The target was a Cache 3/Cache 2 fusion domain-containing protein from Vibrio, possibly represented here by just one domain. Its site was a largely hydrophobic surface formed by a helix, neighbouring strands and loops, and the binder was a helical miniprotein of 93 residues. All structures and binding effects described here were computed, not measured.

Target sequence: KAGQPYYAQIKLYGERYITYYAPIKDATGKVAGLSFIGLPVDQATQTLFDTLEEIKWGDTGYTIIVDNDENNLGKYLLHPAKSGSDSSILEVADYNGHKPFGQIFEQSSGLIRYPFEYQGNVGEKYLVYTEVPGWNWKLLGGTFIKEVTKGSDTLLTLIA

Starting binder: MEEEKELTEEEIEEKQEEFFVKLIELLAKLFSEENLEENLKEFLDFLADNMDYYMEALEKGDISEDMKGEISSFYSFVKKIYEIAYDFFEKIK

A model of the two together, with the target as the first chain:
């Protein structure tokens, strides 16, 4: 980890870049610093990110990408909310104050059920997640909140 | 304990959950540069098959009025994704 190259994505001036970090070693072989290069993602990848931002998962859900690197674990790489903080999905609490999203980083893919409040009513919300091959990311998506959309709770019991 | 024949509410709900699991997997595959066009065609076919399934459920359904509303909302969700993905496909051809 320390002393090994790694890749990260950043968004700069409305464009997405892949950065490559590599250690610079002195005459004794010790790490003396880091070098980095910011490379823009290609047009197809840029369009894909823009496309994912357009997908809405019911009234409250959207597509999210978070960093899977242990040094940036859970930090948002793709999120529709306003910029501002250095926040991580690991700090997000459900309606009962529990923070269940660490599970995302314990296996390749899966589904999390958690209590969520919307328009004064509490329901069960789903979060599906999977790793993204080659990118050290987790791709996340939310599902419908049945009590918000139809007043039915049947869909919420069928998670496998 | 009643089971209805065609397109039961239970079957529809199971299908919806299977859809979400597969959806996120196929979306993740779209980041593979090596097989982008093939993966995108698979994604579009998946969405189209699900649209057909839910339209058939709405047309033939022995399903409650509440369930019809949920399926219609879900169909619209899938259709929106299909339209977005199709536009993406046209841009990269």
């Amino acid at each position: 980890k320390a002393g090994q190259p790694y890749y990260a994505q950043i968004k700069l001036y409305g464009e997405r870049y892949i950065t490559y970090y590599a250690p610079i070693k002195d005459a004794t072989g010790k790490v003396a610093g880091l070098s980095f290069i910011g490379l823009p993602v290609d047009q197809a990848t840029q369009t894909l990110f823009d496309t994912l931002e357009e997908i809405k998962w019911g009234d409250t859900g959207y597509t999210i990408i978070v960093d899977n690197d242990e040094n940036n674990l859970g930090k948002y790489l793709l999120h529709p909310a306003k910029s501002g903080s250095d926040s991580s999905i690991l700090e997000v609490a459900d309606y009962n104050g529990h923070k269940p999203f660490g599970q995302i980083f314990e296996q390749s893919s899966g589904l999390i059920r958690y209590p969520f409040e919307y328009q004064g009513n509490v329901g069960e919300k789903y979060l599906v997640y999977t790793e993204v091959p080659g990118w050290n990311w987790k791709l996340l998506g939310g599902t419908f909140i049945k009590e918000v959309t139809k007043g039915s709770d049947t869909l919420l019991t069928l998670i496998a | 304990m009643e089971e209805e024949k065609e397109l039961t509410e239970e079957e529809i709900e199971e299908k919806q959950e299977e859809f979400f699991v597969k959806l996120i997997e196929l979306l993740a595959k779209l980041f593979s540069e090596e097989n982008l066009e093939e993966n995108l065609k698979e994604f579009l076919d998946f969405l189209a098959d699900n649209m057909d399934y839910y339209m058939e459920a709405l047309e033939k359904g022995d399903i409650s009025e509440d369930m019809k509303g949920e399926i219609s909302s879900f169909y619209s969700f899938v259709k929106k994704i299909y339209e977005i993905a199709y536009d993406f496909f046209e841009k990269i051809k």

Each mutant was compared with the reference, meaning the best design up to that point, initially the starting binder.

The mutant with threonine in place of the binder's Ile81 was predicted to bind more tightly than the reference. Isoleucine, in the third helix, had rested against the target's Ile55, which the smaller, more polar threonine only grazed. The binder's Phe88 and Lys91 gained contact with the target's Thr51 and Thr47, respectively, while its Phe20 lost the target's Phe144. Less bulk may have let the end of the helix settle closer. This mutant became the reference.

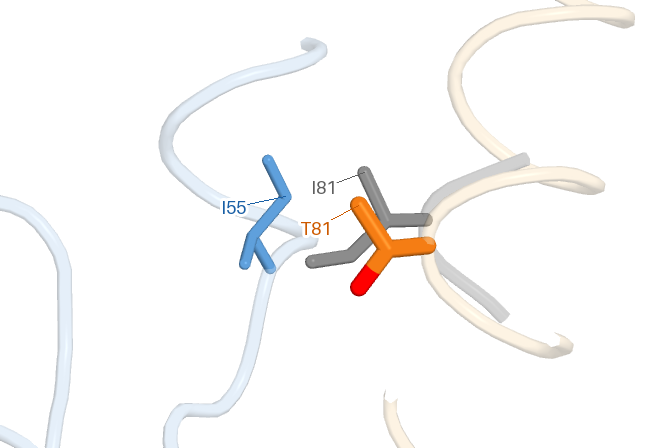
Threonine in place of the binder's Ile81, beside the target's Ile55, with the old side chain gray, the new one orange and target residues blue. Throughout, dashed lines are the polar contacts of just the one model drawn; the description keeps to bonds found in a majority of the models.

With lysine in place of Leu23, in the first helix, the binder performed far worse in the prediction. Lysine still lay against the target's Trp57, but the binder's Phe88, Lys91 and Ile92 lost their contacts with the target's Thr51, Thr47 and Ala44. A charge was probably costly in this nonpolar setting. Leu23 stayed.

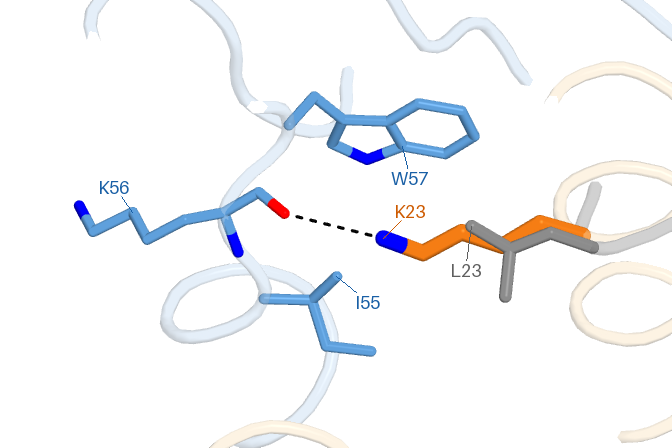
Lysine in place of the binder's Leu23, with the target's Ile55, Lys56 and Trp57.

For valine in place of Phe31, also in the first helix, computed binding was down. The ring had sat among the target's Leu48, Phe49, Leu52, Val132 and Trp137. Valine no longer reached Leu48, and the binder's Leu27 and Leu30 also lost hydrophobic contacts. The small side chain seemed to underfill the pocket, and the change was dropped.

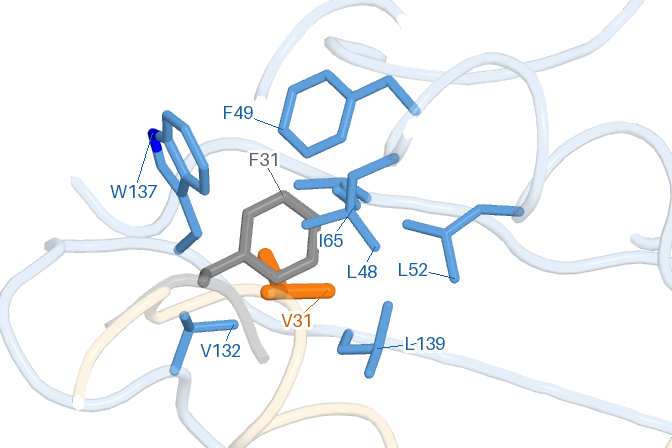
Valine in place of the binder's Phe31, amid target residues including Leu48, Phe49, Leu52 and Trp137.

Phenylalanine in place of Leu23 was expected to lower affinity. It kept the contact with the target's Trp57, but the binder's Phe88 and Lys91 again parted from the target's Thr51 and Thr47. Together with the lysine result, this suggested that the position needed leucine's compact shape as well as its hydrophobicity. Leucine was retained.

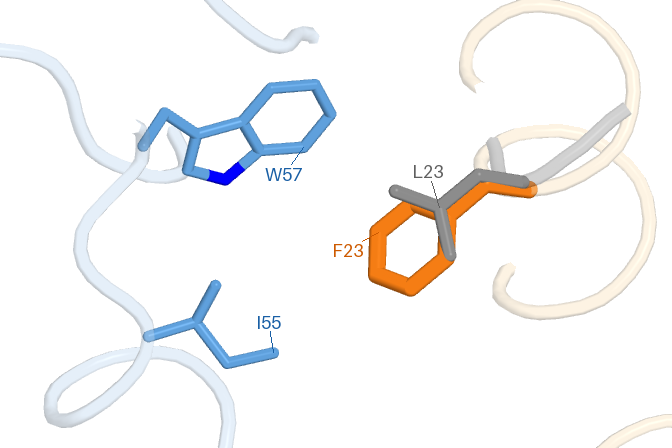
Phenylalanine in place of the binder's Leu23, with the target's Ile55 and Trp57.

Against the reference, tyrosine in place of Val21 likely tied on predicted binding. Either side chain touched the target's Leu111 from the first helix, so the ring found no new partner, and the binder's Leu27 lost the target's Ile55. The change was not carried forward.

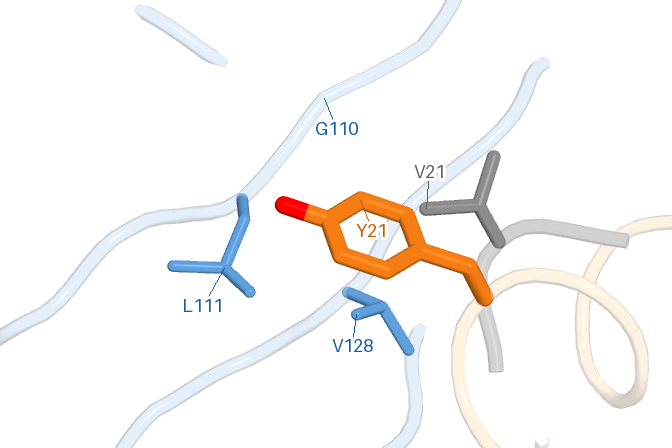
Tyrosine in place of the binder's Val21, with the target's Gly110, Leu111 and Val128.

The mutant with tyrosine in place of Leu27 was modelled as binding far less tightly. Leucine had nestled against the target's Leu52 and Ile55. Tyrosine kept these, reached the target's Leu139, and hydrogen-bonded to its Thr63 and Leu52 backbone. However, the binder moved, and its Leu30 and Phe31 came away from the target's Leu48. Making room for the ring apparently cost more than the hydrogen bonds returned, so Leu27 stayed.

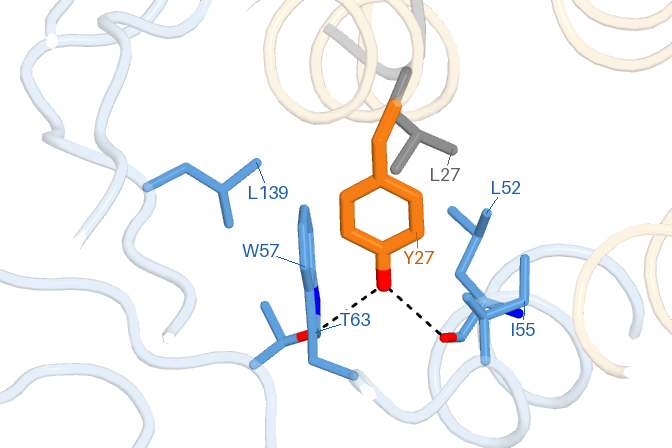
Tyrosine in place of the binder's Leu27, with the target's Leu52, Ile55, Trp57, Thr63 and Leu139.

With tyrosine in place of Phe31 and phenylalanine in place of Ile84, predicted performance was far worse. The binder could not be placed reliably, leaving no new contacts to interpret. One change put a hydroxyl on the pocket-filling ring, and the other enlarged a third-helix residue that had lain against the target's Thr51, Glu54 and Ile55. Either could have been responsible, and neither was kept.

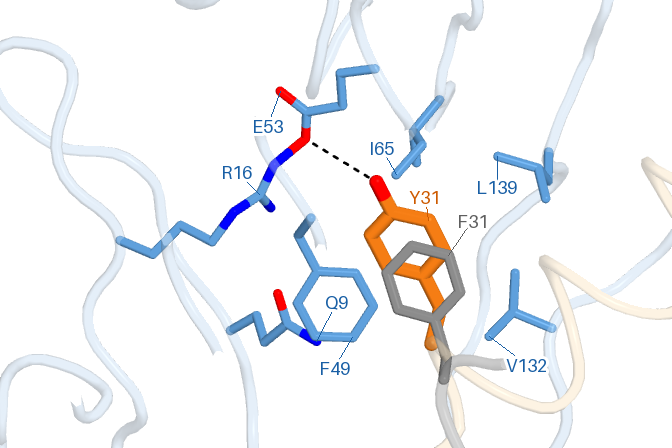
Tyrosine in place of the binder's Phe31, with target residues including Phe49, Ile65, Val132 and Leu139.

For leucine in place of Phe31, computed binding was sharply down. Leucine held the target's Leu48 and gained its Leu139 but lost its Trp137, and the binder sat differently. Neither valine nor leucine spanned the pocket from Leu48 to Trp137, which suggested that the ring's reach and flat shape mattered. The contacts did not explain why leucine fared worse than valine. Phe31 remained.

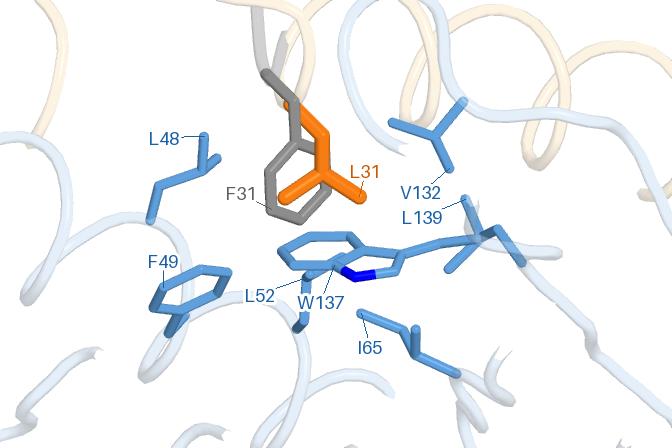
Leucine in place of the binder's Phe31, amid target residues including Leu48, Trp137 and Leu139.

Isoleucine in place of Ser73, together with aspartate in place of Phe88, was expected to lower affinity greatly. No dependable arrangement of the complex emerged. In the third helix, Ser73 had made no lasting target contact, whereas Phe88 had covered the target's Thr47, Leu48 and Thr51. Trading that ring for a short, charged group was the more plausible cause, but the changes were not tested separately. Both were discarded.

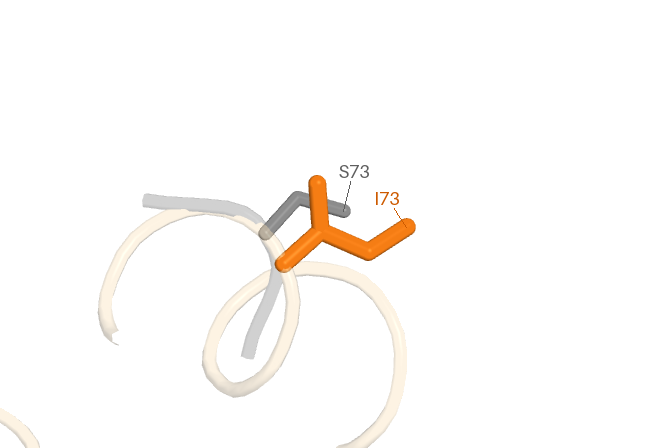
Isoleucine in place of the binder's Ser73, laid onto the earlier design's pose, with no target residue near enough to draw.

Against the reference, leucine in place of Ala28 likely lost by a wide margin in predicted binding. The alanine, in the first helix, had just brushed the target's Thr130, Glu131, Val132 and Leu139. The mutant's position on the target was uncertain, perhaps because the gap was too narrow for leucine. Ala28 stayed.

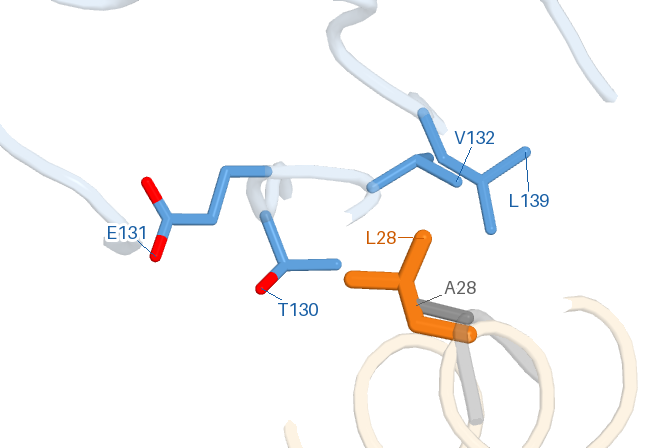
Leucine in place of the binder's Ala28, laid onto the earlier design's pose, with the target's Thr130, Glu131, Val132 and Leu139.

The mutant with methionine in place of Phe77 was predicted to bind more tightly. From the third helix, the ring had touched the target's Ile55, Lys56 and Trp57. Methionine kept only Trp57, while the binder's Thr81 closed onto the target's Ile55 and its Phe20 lost the target's Val128. A slimmer, flexible side chain may have fitted this loop more easily. This mutant became the reference.

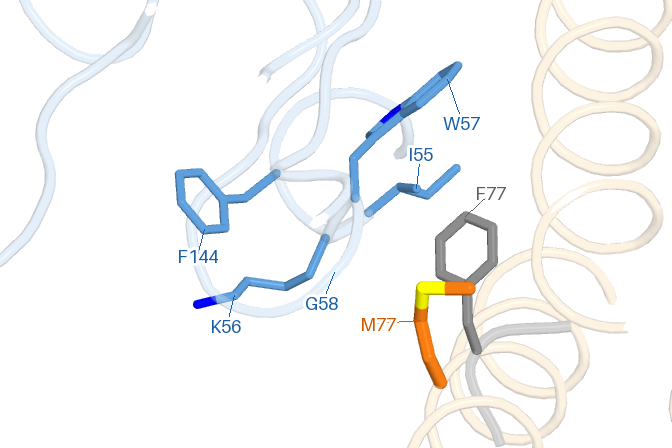
Methionine in place of the binder's Phe77, with target residues including Ile55, Lys56 and Trp57.

With leucine in place of Val21 and tyrosine in place of Phe88, the binder performed better in the prediction. Leucine made firm contact with the target's Leu111 and Val128, which valine had by then only skimmed. Tyrosine preserved the ring's contacts with the target's Thr47, Leu48 and Thr51. Fuller hydrophobic packing offered an explanation, though neither change could be credited alone. Both entered the reference.

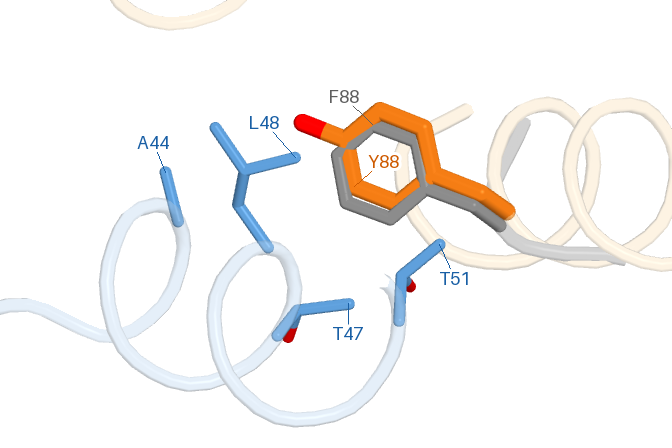
Tyrosine in place of the binder's Phe88, with the target's Ala44, Thr47, Leu48 and Thr51.

For phenylalanine in place of Ile12, computed binding was flat. Neither side chain at this first-helix position engaged the target consistently, which probably explained the tie. The reference was unchanged.

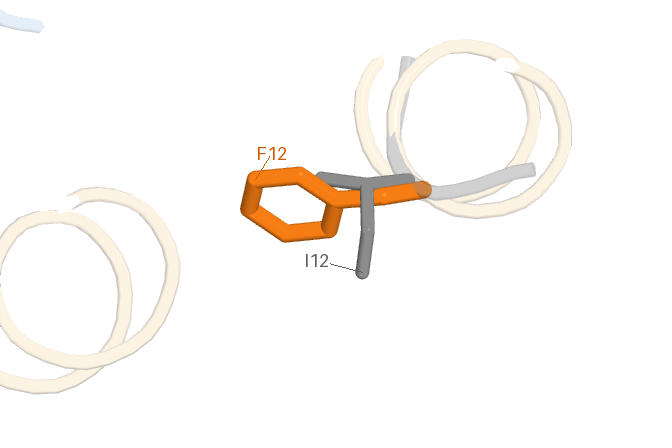
Phenylalanine in place of the binder's Ile12, with no target residue near enough to draw.

Valine in place of Phe31, now made in the updated reference, was expected to lower affinity. Valine gained the target's Leu139 but again fell short of its Leu48, which the binder's Leu30 also lost. New contacts from the binder's Ser32 and Glu33 apparently did not make up for the missing ring. Phe31 was kept.

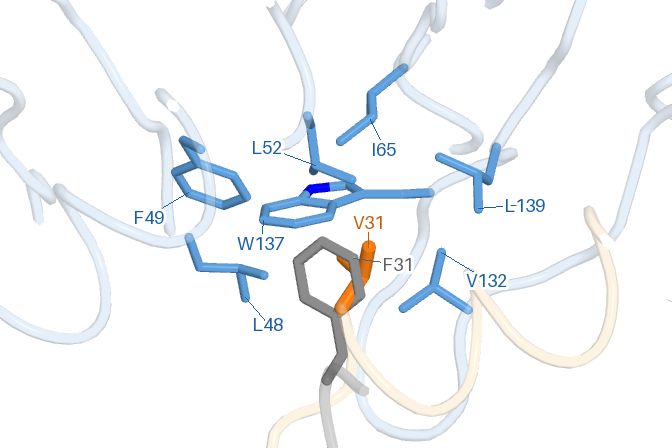
Valine in place of the binder's Phe31, amid target residues including Leu48, Val132, Trp137 and Leu139.

Against the reference, phenylalanine in place of Glu33 with methionine in place of Phe74 likely lost on predicted binding. The loop glutamate had sat near the target's like-charged Asp42, and its replacement reached the target's Ile18 and Phe49. Position 74, in the third helix, made no lasting target contact before or after. The binder shifted, and its Glu13 lost a salt bridge to the target's Lys146, possibly outweighing the local gain. The effects of the two changes could not be separated, and neither was kept.

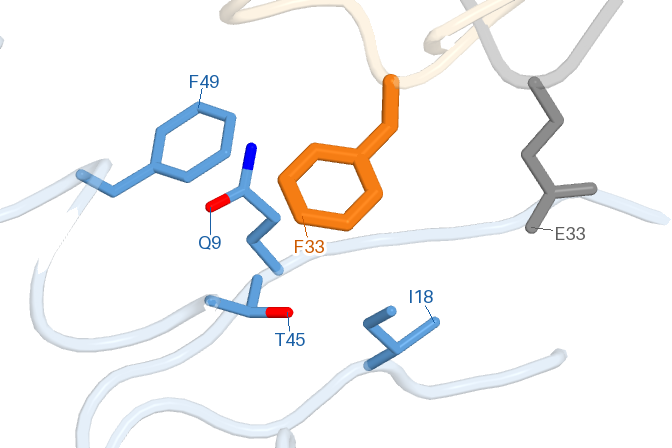
Phenylalanine in place of the binder's Glu33, with the old binder laid onto the new pose, beside the target's Gln9, Ile18, Thr45 and Phe49.

The best design overall carried Leu21, Met77, Thr81 and Tyr88. It was predicted to bind far better than the starting binder, with a confidently modelled interface.

Final binder: MEEEKELTEEEIEEKQEEFFLKLIELLAKLFSEENLEENLKEFLDFLADNMDYYMEALEKGDISEDMKGEISSFYSMVKKTYEIAYDYFEKIK

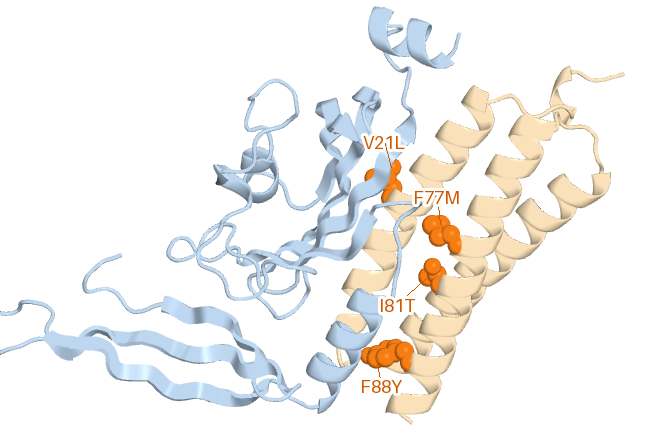
The whole final complex, with the target pale blue, the binder pale orange and side chains that differ from the start as orange spheres.

The predictions favored a closely fitted hydrophobic face on the binder's first helix. That meant phenylalanine at 31 for the pocket between the target's Leu48 and Trp137, leucine at 27 against its Leu52 and Ile55, leucine at 23 against its Trp57, and a small residue at 28. The binder's Phe20 and Ile24, never varied, lay across the target's Trp57 and strands, with Leu21 alongside. Its Glu13 and Glu17 formed salt bridges with the target's Lys146 and Arg113.

On the binder's third helix, the predictions favored flexible methionine at 77 and small threonine at 81, and the best design retained an aromatic ring at 88 against the target's helix. They disfavored charge at 23, extra bulk at 23, 27 or 28, and smaller aliphatic residues at 31, even when such changes brought new contacts.